The target was a flavodoxin from Bastillevirinae, a member of a family of small electron-transfer proteins.

Target sequence: MTSKKKATMFVYSRKGNTAGILEPLDESYFEYIFQVDKNTIPAEVELAFNDSDVIFIGVPTYFPTYQNEPSYPAYLEVFEYVIKHLEGKTIVVFGSGRSEYALFCGAVDYLGDYLSVKNKVYKFKFEGFPKTSEQNYFKWMVEELLYAE

The site lay where a strand of the target, K120 to E127, ran beside a helix carrying S133, E134, Y137, W140, M141, E144 and L145. It offered aromatic side chains, charged groups and exposed backbone. The starting design was a 75-residue minibinder that faced this site with its first two helices.

Starting sequence: QDSLFDFIISYGQRFADDALMGEIFAKFIVKQFSLSDSDYDRLSSLFEESGDESAAKFVEALKKQAEKEAKKKKQ

The two are predicted to dock like this:
């Protein structure tokens, strides 16, 4: 009697690059899916996170060339409390960025490093729109995390 | 194939100091592809050319993971 782990997909992707990693994925992998926008309710996200064993958090890095600090989109600040209080979960933080300067995928590093104190965190970074090989690897990783015993 | 090796080199270098990601990526490569001894030698050479000593250890992680997967199949 093998059971699939419960999972939430929480993704913010204004330009579609971060969400592009999800193209080959079956929605049935996830009990909860948030394509984050202005209508996404933090309390509903919190309930979904609490019900999930595995949480996927997609955060793009949208920086001007000259920023000295990593940041994630200001829109995700609404969810900061819910995300930063996660503990005891398996979490995948993923996102697209640019390699032009030292802070490649800085949002992924910032959030992933913060969460790794109380959670098991996988970080997955890619540049621009993901390549097919990156999509295939990410899909395999999703299945491994949800179905492996 | 050359594109497979480019993929392995790129992500092996990114995970050189991230043991958790290195382990799961190594498992993916070993389970999805059948690498020969000459493939491992080629990968070792490519990592050495990169100059990243931490990334060069990734080939040994691949070999160890391949041994683990071979044992599982016998059982």
């Amino acid at each position: 009697m093998t059971s699939k782990k419960k999972a939430t997909m929480f993704v913010y992707s204004r330009k579609g690059n971060t969400a592009g990693i999800l193209e080959p994925l079956d929605e049935s992998y996830f009990e909860y899916i948030f394509q984050v926008d202005k209508n996404t309710i933090p309390a509903e996200v919190e309930l979904a996170f609490n019900d999930s064993d595995v949480i996927f958090i997609g955060v793009p890095t949208y920086f001007p060339t000259y920023q000295n600090e990593p940041s994630y989109p200001a829109y995700l600040e609404v969810f900061e409390y819910v995300i930063k209080h996660l503990e005891g979960k398996t979490i995948v933080v993923f996102g697209s960025g640019r390699s032009e300067y030292a802070l490649f995928c800085g949002a992924v590093d910032y959030l992933g490093d913060y969460l790794s104190v109380k959670n098991k965190v996988y970080k997955f970074k890619f540049e621009g729109f993901p390549k097919t090989s990156e999509q295939n690897y990410f899909k395999w990783m999703v299945e491994e995390l949800l179905y492996a015993e | 194939q050359d594109s497979l090796f480019d993929f392995i080199i790129s992500y092996g270098q990114r995970f050189a100091d991230d043991a958790l990601m290195g382990e799961i990526f190594a498992k993916f490569i070993v389970k999805q592809f059948s690498l020969s001894d000459s493939d491992y030698d080629r990968l070792s050479s490519l990592f050495e050319e990169s100059g990243d000593e931490s990334a060069a250890k990734f080939v040994e992680a691949l070999k160890k993971q391949a041994e683990k997967e071979a044992k599982k199949k016998k059982q």

Every structure and binding outcome described here was computed, and none was measured. Each design was made from, and compared with, the best sequence found up to that point, called the parent sequence.

## Design 1: D18E/F28W/K31M

Grafting D18E/F28W/K31M onto the parent sequence greatly loosened its predicted grip on the target. In the parent, binder F28 in helix 2 lay against target Y137 and W140, while D18 in the preceding loop grazed target K123 and K31 grazed W140. The variant could not be placed reliably on the target. A bulky tryptophan may have crowded the aromatic pair, but the three changes could not be judged separately.

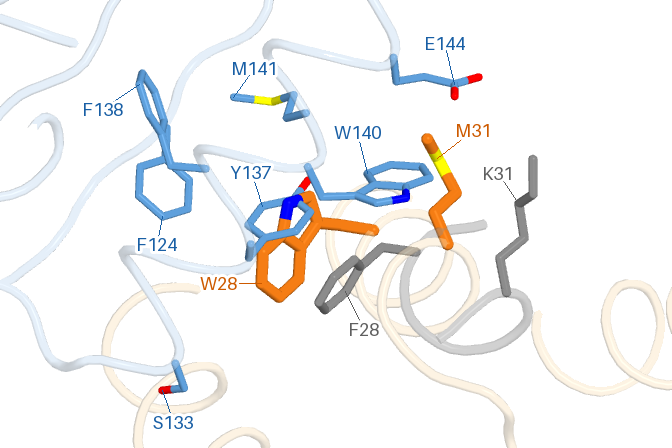
F28W and K31M laid onto the parent's pose near target Y137, W140 and M141, with old side chains gray, new ones orange and target residues blue. Only one of the repeated predictions is pictured each time, with dashes for its possible hydrogen bonds; the description keeps to bonds found in a majority of the models.

## Design 2: D18H

The D18H variant was predicted to bind the target much worse. It replaced the loop aspartate near target K123 with a larger, mostly neutral ring, and no dependable binding pose emerged. Lost attraction to the lysine may have contributed, although so faint an original contact hardly explained so large an effect.

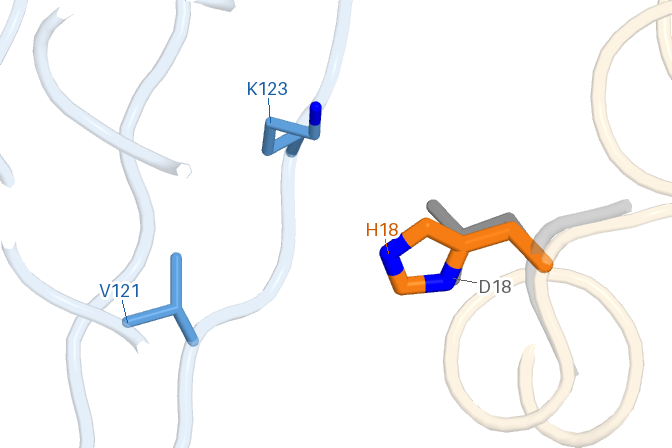
D18H laid onto the parent's pose beside target V121 and K123.

## Design 3: F25Y

Predicted binding deteriorated sharply after F25Y. Binder F25, in helix 2, had rested against target Y137, and adding a hydroxyl to its ring left the position of the whole binder uncertain. The ring may have occupied a space with no room for the extra group, or no partner to hydrogen-bond with it.

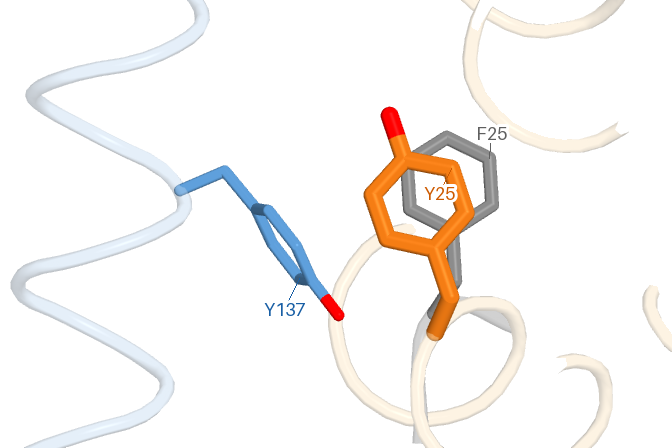
F25Y laid onto the parent's pose next to target Y137.

## Design 4: S10T

As a variant of the parent sequence, S10T was a stronger predicted binder. Neither serine nor threonine at this position in helix 1 made steady contact with the target, but nearby binder F7 gained packing against target E134. The added methyl group may have adjusted how the helix sat, so any benefit was probably indirect. S10T was carried forward.

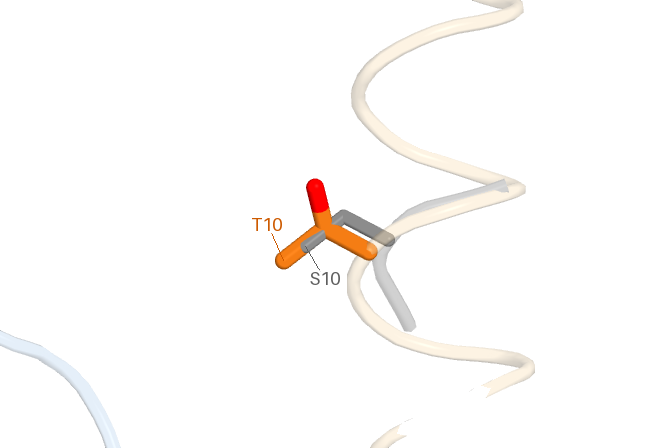
S10T, with no target residue close enough to be drawn.

## Design 5: F7N/F25I/F28M

The binder with F7N/F25I/F28M was a far weaker predicted hit than the parent sequence. Binder F7 had packed against target S133 and E134, F25 against Y137, and F28 against Y137 and W140. With all three rings gone, the model found no convincing arrangement of the complex. This suggested that the target helix needed broad, flat side chains against it, without showing which loss mattered most.

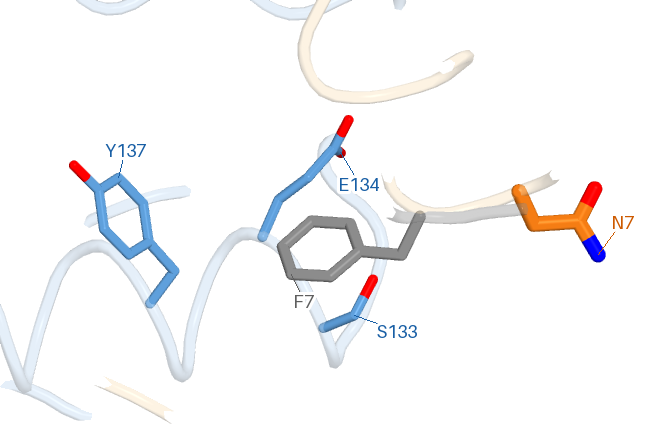
F7N laid onto the parent's pose near target S133, E134 and Y137.

## Design 6: F28K

With F28K, predicted affinity fell far below that of the parent sequence. The phenylalanine had met the rings of target Y137 and W140, whereas the lysine variant had no reliable pose. Lysine can interact favorably with aromatic faces, but here its flexible, charged side chain was apparently a poor substitute for a rigid ring.

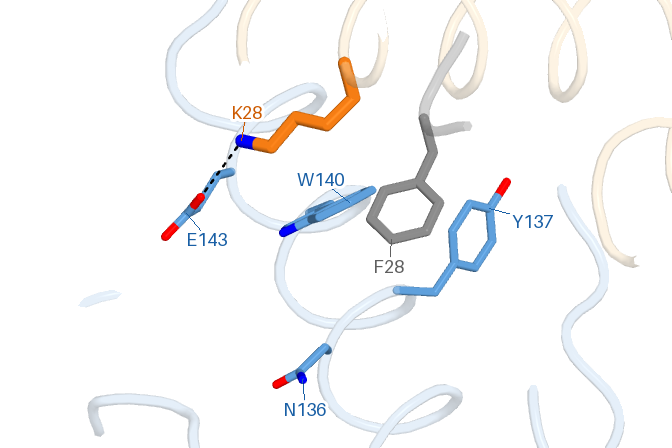
F28K among target N136, Y137, W140 and E143.

## Design 7: Q32R

Introducing Q32R into the parent sequence greatly weakened its modelled hold on the target. Binder Q32, in helix 2, had leaned on target W140, and with arginine there the binding mode became uncertain. The extra length, or another positive charge beside binder K31, may have been unfavorable, though no trustworthy contacts were available to test either idea.

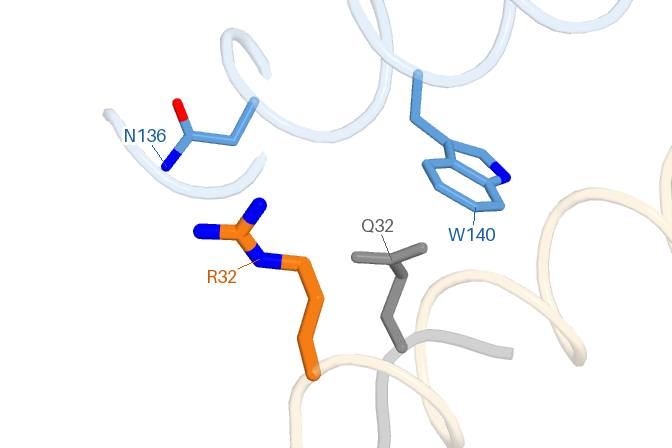
Q32R near target N136 and W140.

## Design 8: I24Y

The I24Y variant was expected to bind the target worse. Binder I24, in helix 2, reached between the target's strand and helix to touch Y122, W140, M141, E144 and L145. Tyrosine kept these contacts except M141, and binder K27 stopped packing against E144. New contacts, from the backbone of binder F25 to target Y137 and from binder F28 to target N136, did not compensate. The ring was probably too large to settle into this mostly hydrophobic groove.

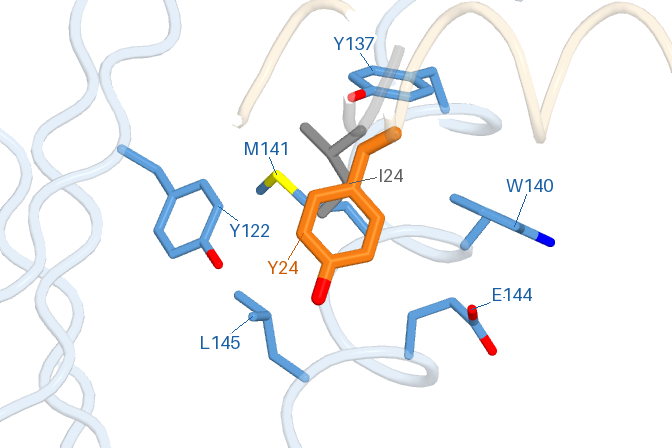
I24Y among target Y122, W140, M141, E144 and L145.

## Design 9: F28Y

Modelled binding improved after F28Y. The tyrosine packed against target Y137 and W140 as phenylalanine had, although binder K27 lost its packing against target E144. No new hydrogen bond to the target accounted for the gain. Unlike lysine, tyrosine preserved the ring, and its hydroxyl may have suited a partly exposed position. F28Y joined the parent sequence.

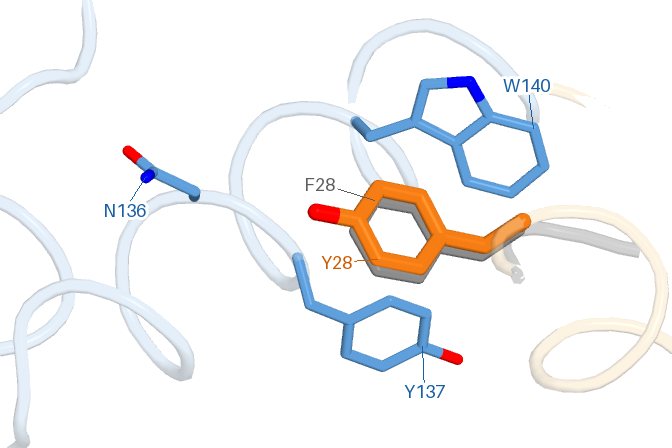
F28Y beside target N136, Y137 and W140.

## Design 10: K31T

K31T made a stronger predicted binder than the parent sequence. Both the old lysine and the new threonine only brushed target W140, but binder K27, one helical turn away, regained its packing against target E144. Removing a long, positively charged neighbor may have let K27 settle against the glutamate. K31T was kept.

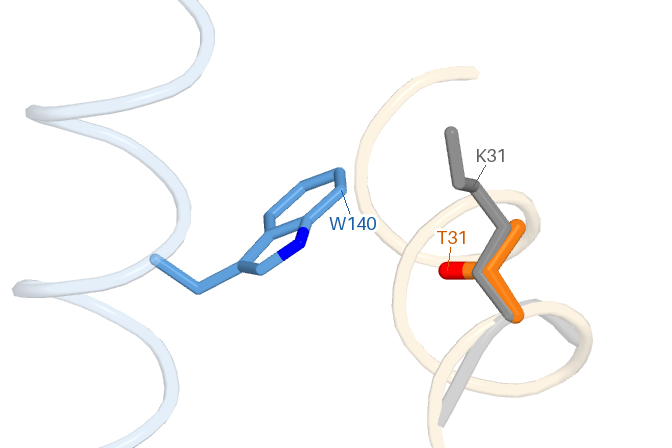
K31T near target W140.

## Design 11: L20E

The binder carrying L20E was a weaker predicted hit than the parent sequence. Binder L20, early in helix 2, had covered target K120 and Y122. Glutamate retained only Y122 and formed no salt bridge with the lysine, while binder I24 lost contact with target W140 and L145. The leucine probably used the hydrocarbon stem of K120 as a packing surface, a reminder that a charged target residue need not call for the opposite charge.

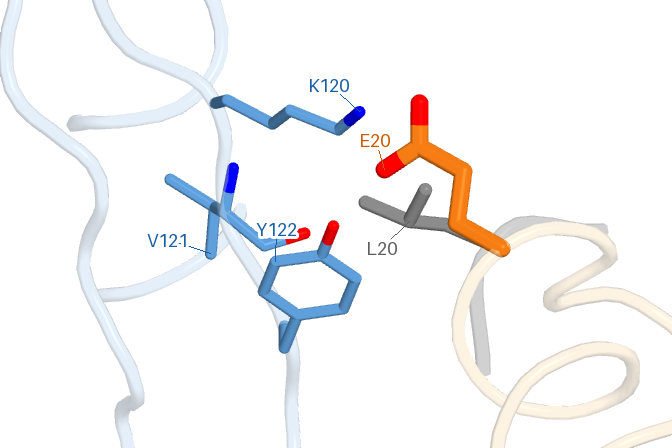
L20E beside target K120, V121 and Y122.

## Design 12: I24L

With I24L, predicted affinity stayed about level with the parent sequence. Leucine kept target Y122, W140 and M141 but gave up E144 and L145. Binder M21 also lost packing against target K123, and K27 against E144, while the backbone of binder F25 gained a hydrogen bond to target Y137. The groove seemed to accept either of these equally sized side chains, and the parent retained isoleucine.

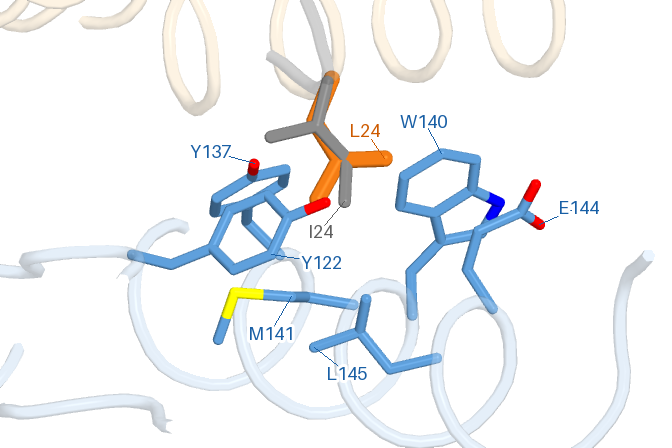
I24L among target Y122, W140, M141, E144 and L145.

## Design 13: F25W

Placing F25W in the parent sequence markedly loosened its predicted grip. Tryptophan still packed against target Y137, and the only contact lost was between binder M21 and target F124, a small difference for so large a decline. Together with F25Y, the result suggested that position 25 had little room for a ring larger or more polar than that of phenylalanine.

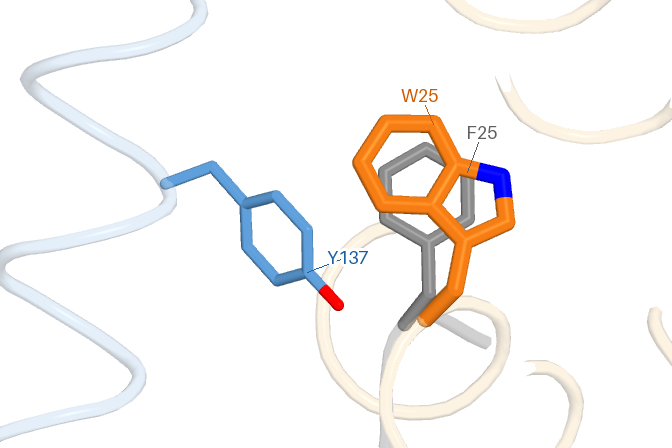
F25W against target Y137.

## Design 14: F15W

The F15W variant was predicted to bind the target less well. Binder F15, in helix 1, had packed against target F124. Tryptophan kept that contact, reached target Y137 and hydrogen-bonded to the backbone of K123. However, binder Y11 lost its packing on F124, and binder M21 lost both F124 and Y137. The larger ring appeared to gain its contacts by displacing its neighbors.

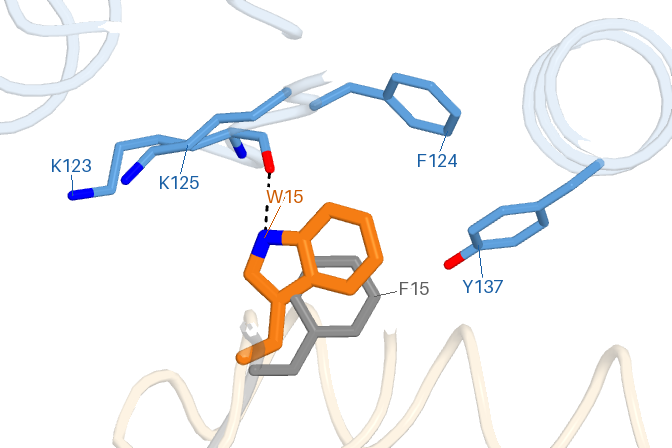
F15W among target K123, F124, K125 and Y137.

## Design 15: D18H/M21S/I24L

Predicted binding improved after D18H/M21S/I24L. Binder H18 packed against target Y122 and K123, where aspartate had merely grazed the lysine. In helix 2, binder M21 had spread across target Y122, K123, F124, Y137 and M141, and serine exchanged that packing for a hydrogen bond to the backbone of K123. Binder L24 held Y122, W140 and M141 but no longer reached E144 or L145.

Elsewhere, binder Y11 gained packing on target K125, R14 formed a salt bridge with target E134, and the F25 backbone hydrogen-bonded to target Y137, while F7 lost contact with Y137.

Alone, D18H had been strongly unfavorable in the starting sequence, and I24L had been neutral. The small serine may have made room for histidine against the strand, but M21S was never tried alone and the parent had changed since design 2, so no single change could take the credit. All three were carried forward.

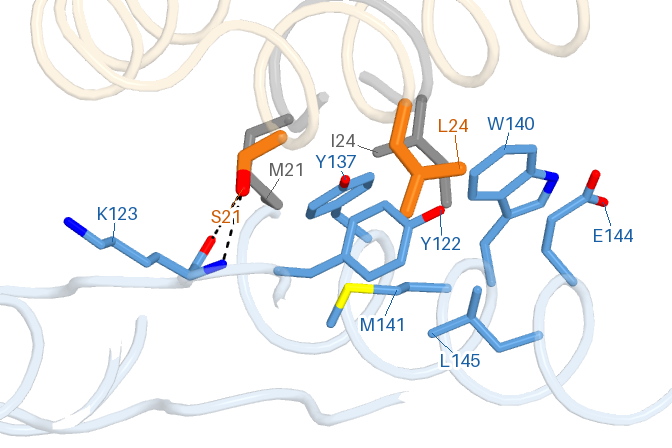
I24L and M21S near target Y122, K123, Y137, W140 and M141.

## Design 16: F7Y

Compared with the parent sequence, F7Y was a much weaker predicted binder. Binder F7, in helix 1, had packed against target S133 and E134. Tyrosine stayed on S133 and hydrogen-bonded to its backbone, but left E134, and binder Y11 lost its packing on target K125. Accommodating the hydroxyl may have shifted helix 1 at a cost greater than the new bond could repay.

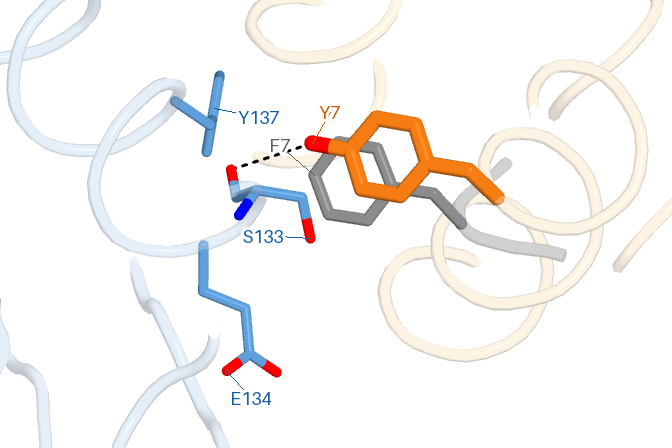
F7Y near target S133, E134 and Y137.

## Design 17: Y11Q/Q32E/E67A

The binder with Y11Q/Q32E/E67A was a weaker modelled hit than the parent sequence. In helix 1, glutamine preserved the hydrogen bonds of binder Y11 to target E134 and the K125 backbone, and still touched F124, but no longer packed against K125 or E134. Binder R14 picked up packing on K125, and binder E32 stayed against target W140 and added a hydrogen bond to it. Position 67, in helix 4, had no steady target contact before or after. The lost tyrosine packing was a plausible cause, though this design did not isolate it.

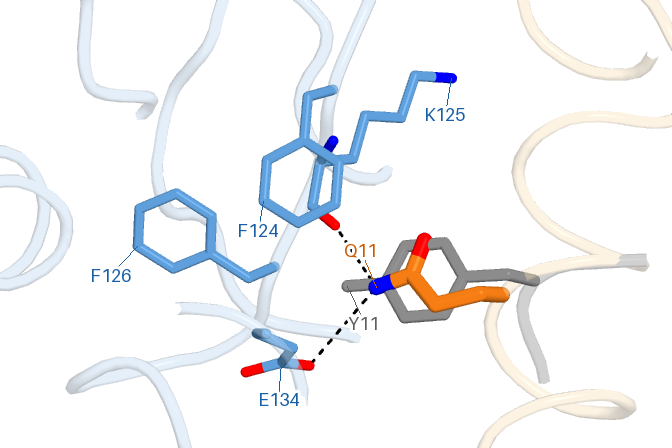
Y11Q beside target F124, K125, F126 and E134.

## Design 18: Y11Q

With Y11Q alone, predicted affinity diminished relative to the parent sequence. Again the hydrogen bonds survived while the packing against target K125 and E134 disappeared, and a new contact between binder F15 and target Y137 did not make up for it. This change was therefore enough to cause a decline without Q32E or E67A. The tyrosine appeared to contribute through its ring as well as its hydrogen bonds.

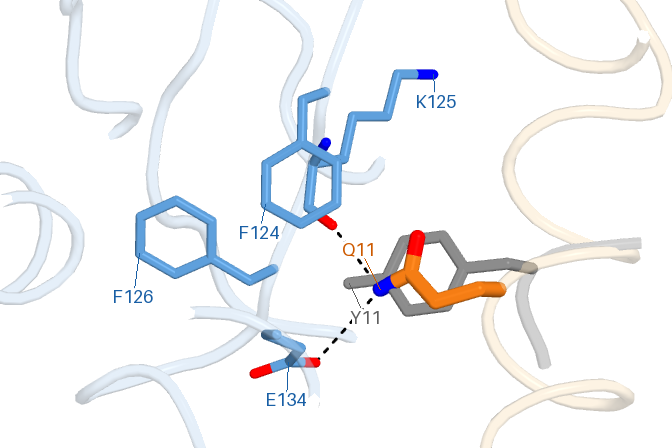
Y11Q as a single change, near target F124, K125, F126 and E134.

## Design 19: L24V

Grafting L24V onto the parent sequence greatly loosened its computed grip. Valine touched target Y122, W140 and M141, just as leucine had. Binder F7 regained target Y137, while binder Y11 lost its packing on target K125. These differences did not readily explain the size of the drop. With one carbon fewer than leucine or isoleucine, valine may have underfilled the groove that tyrosine had seemed to overfill.

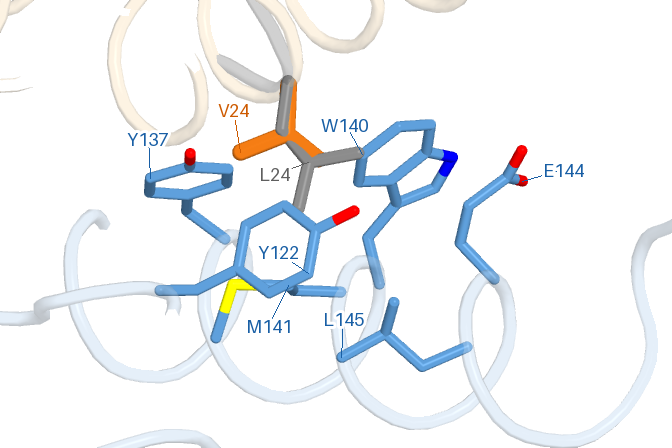
L24V among target Y122, Y137, W140 and M141.

## The final design

The best sequence was design 15, which differed from the start by S10T/D18H/M21S/I24L/F28Y/K31T. It was predicted to bind far better than the starting design, and its interface was modelled with confidence.

Final sequence: QDSLFDFIITYGQRFADHALSGELFAKYIVTQFSLSDSDYDRLSSLFEESGDESAAKFVEALKKQAEKEAKKKKQ

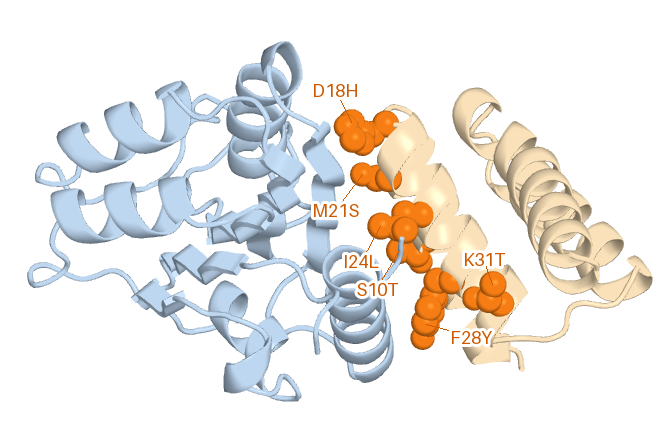
The whole final complex, with the target pale blue, the binder pale orange and the side chains that differ from the start shown as orange spheres.

## What the predictions favored

Against the target helix, the predictions favored aromatic side chains of closely matched size: phenylalanine at binder position 7 for S133 and E134, phenylalanine at 25 for Y137, and tyrosine at 28 for Y137 and W140. The groove lined by target Y122, W140 and M141 suited leucine or isoleucine at binder position 24. Beside it, binder K27 paired with target E144 and Q32 rested on W140.

Along the target strand, they favored nonpolar packing combined with hydrogen bonds to the backbone. Binder Y11 supplied both, F15 covered target F124, and L20 covered K120 and Y122. Binder R14 linked target F104, the K125 backbone and E134. Histidine at 18 and serine at 21 were favored only as a set with L24, and threonines at 10 and 31 seemed to help indirectly.

The changes to avoid, by these predictions, were a hydroxyl on the ring at 7 or 25, tryptophan at 15 or 25, glutamine at 11, tyrosine or valine at 24, and the charged replacements L20E, F28K and Q32R. An added hydrogen bond was generally no remedy when the surrounding packing suffered.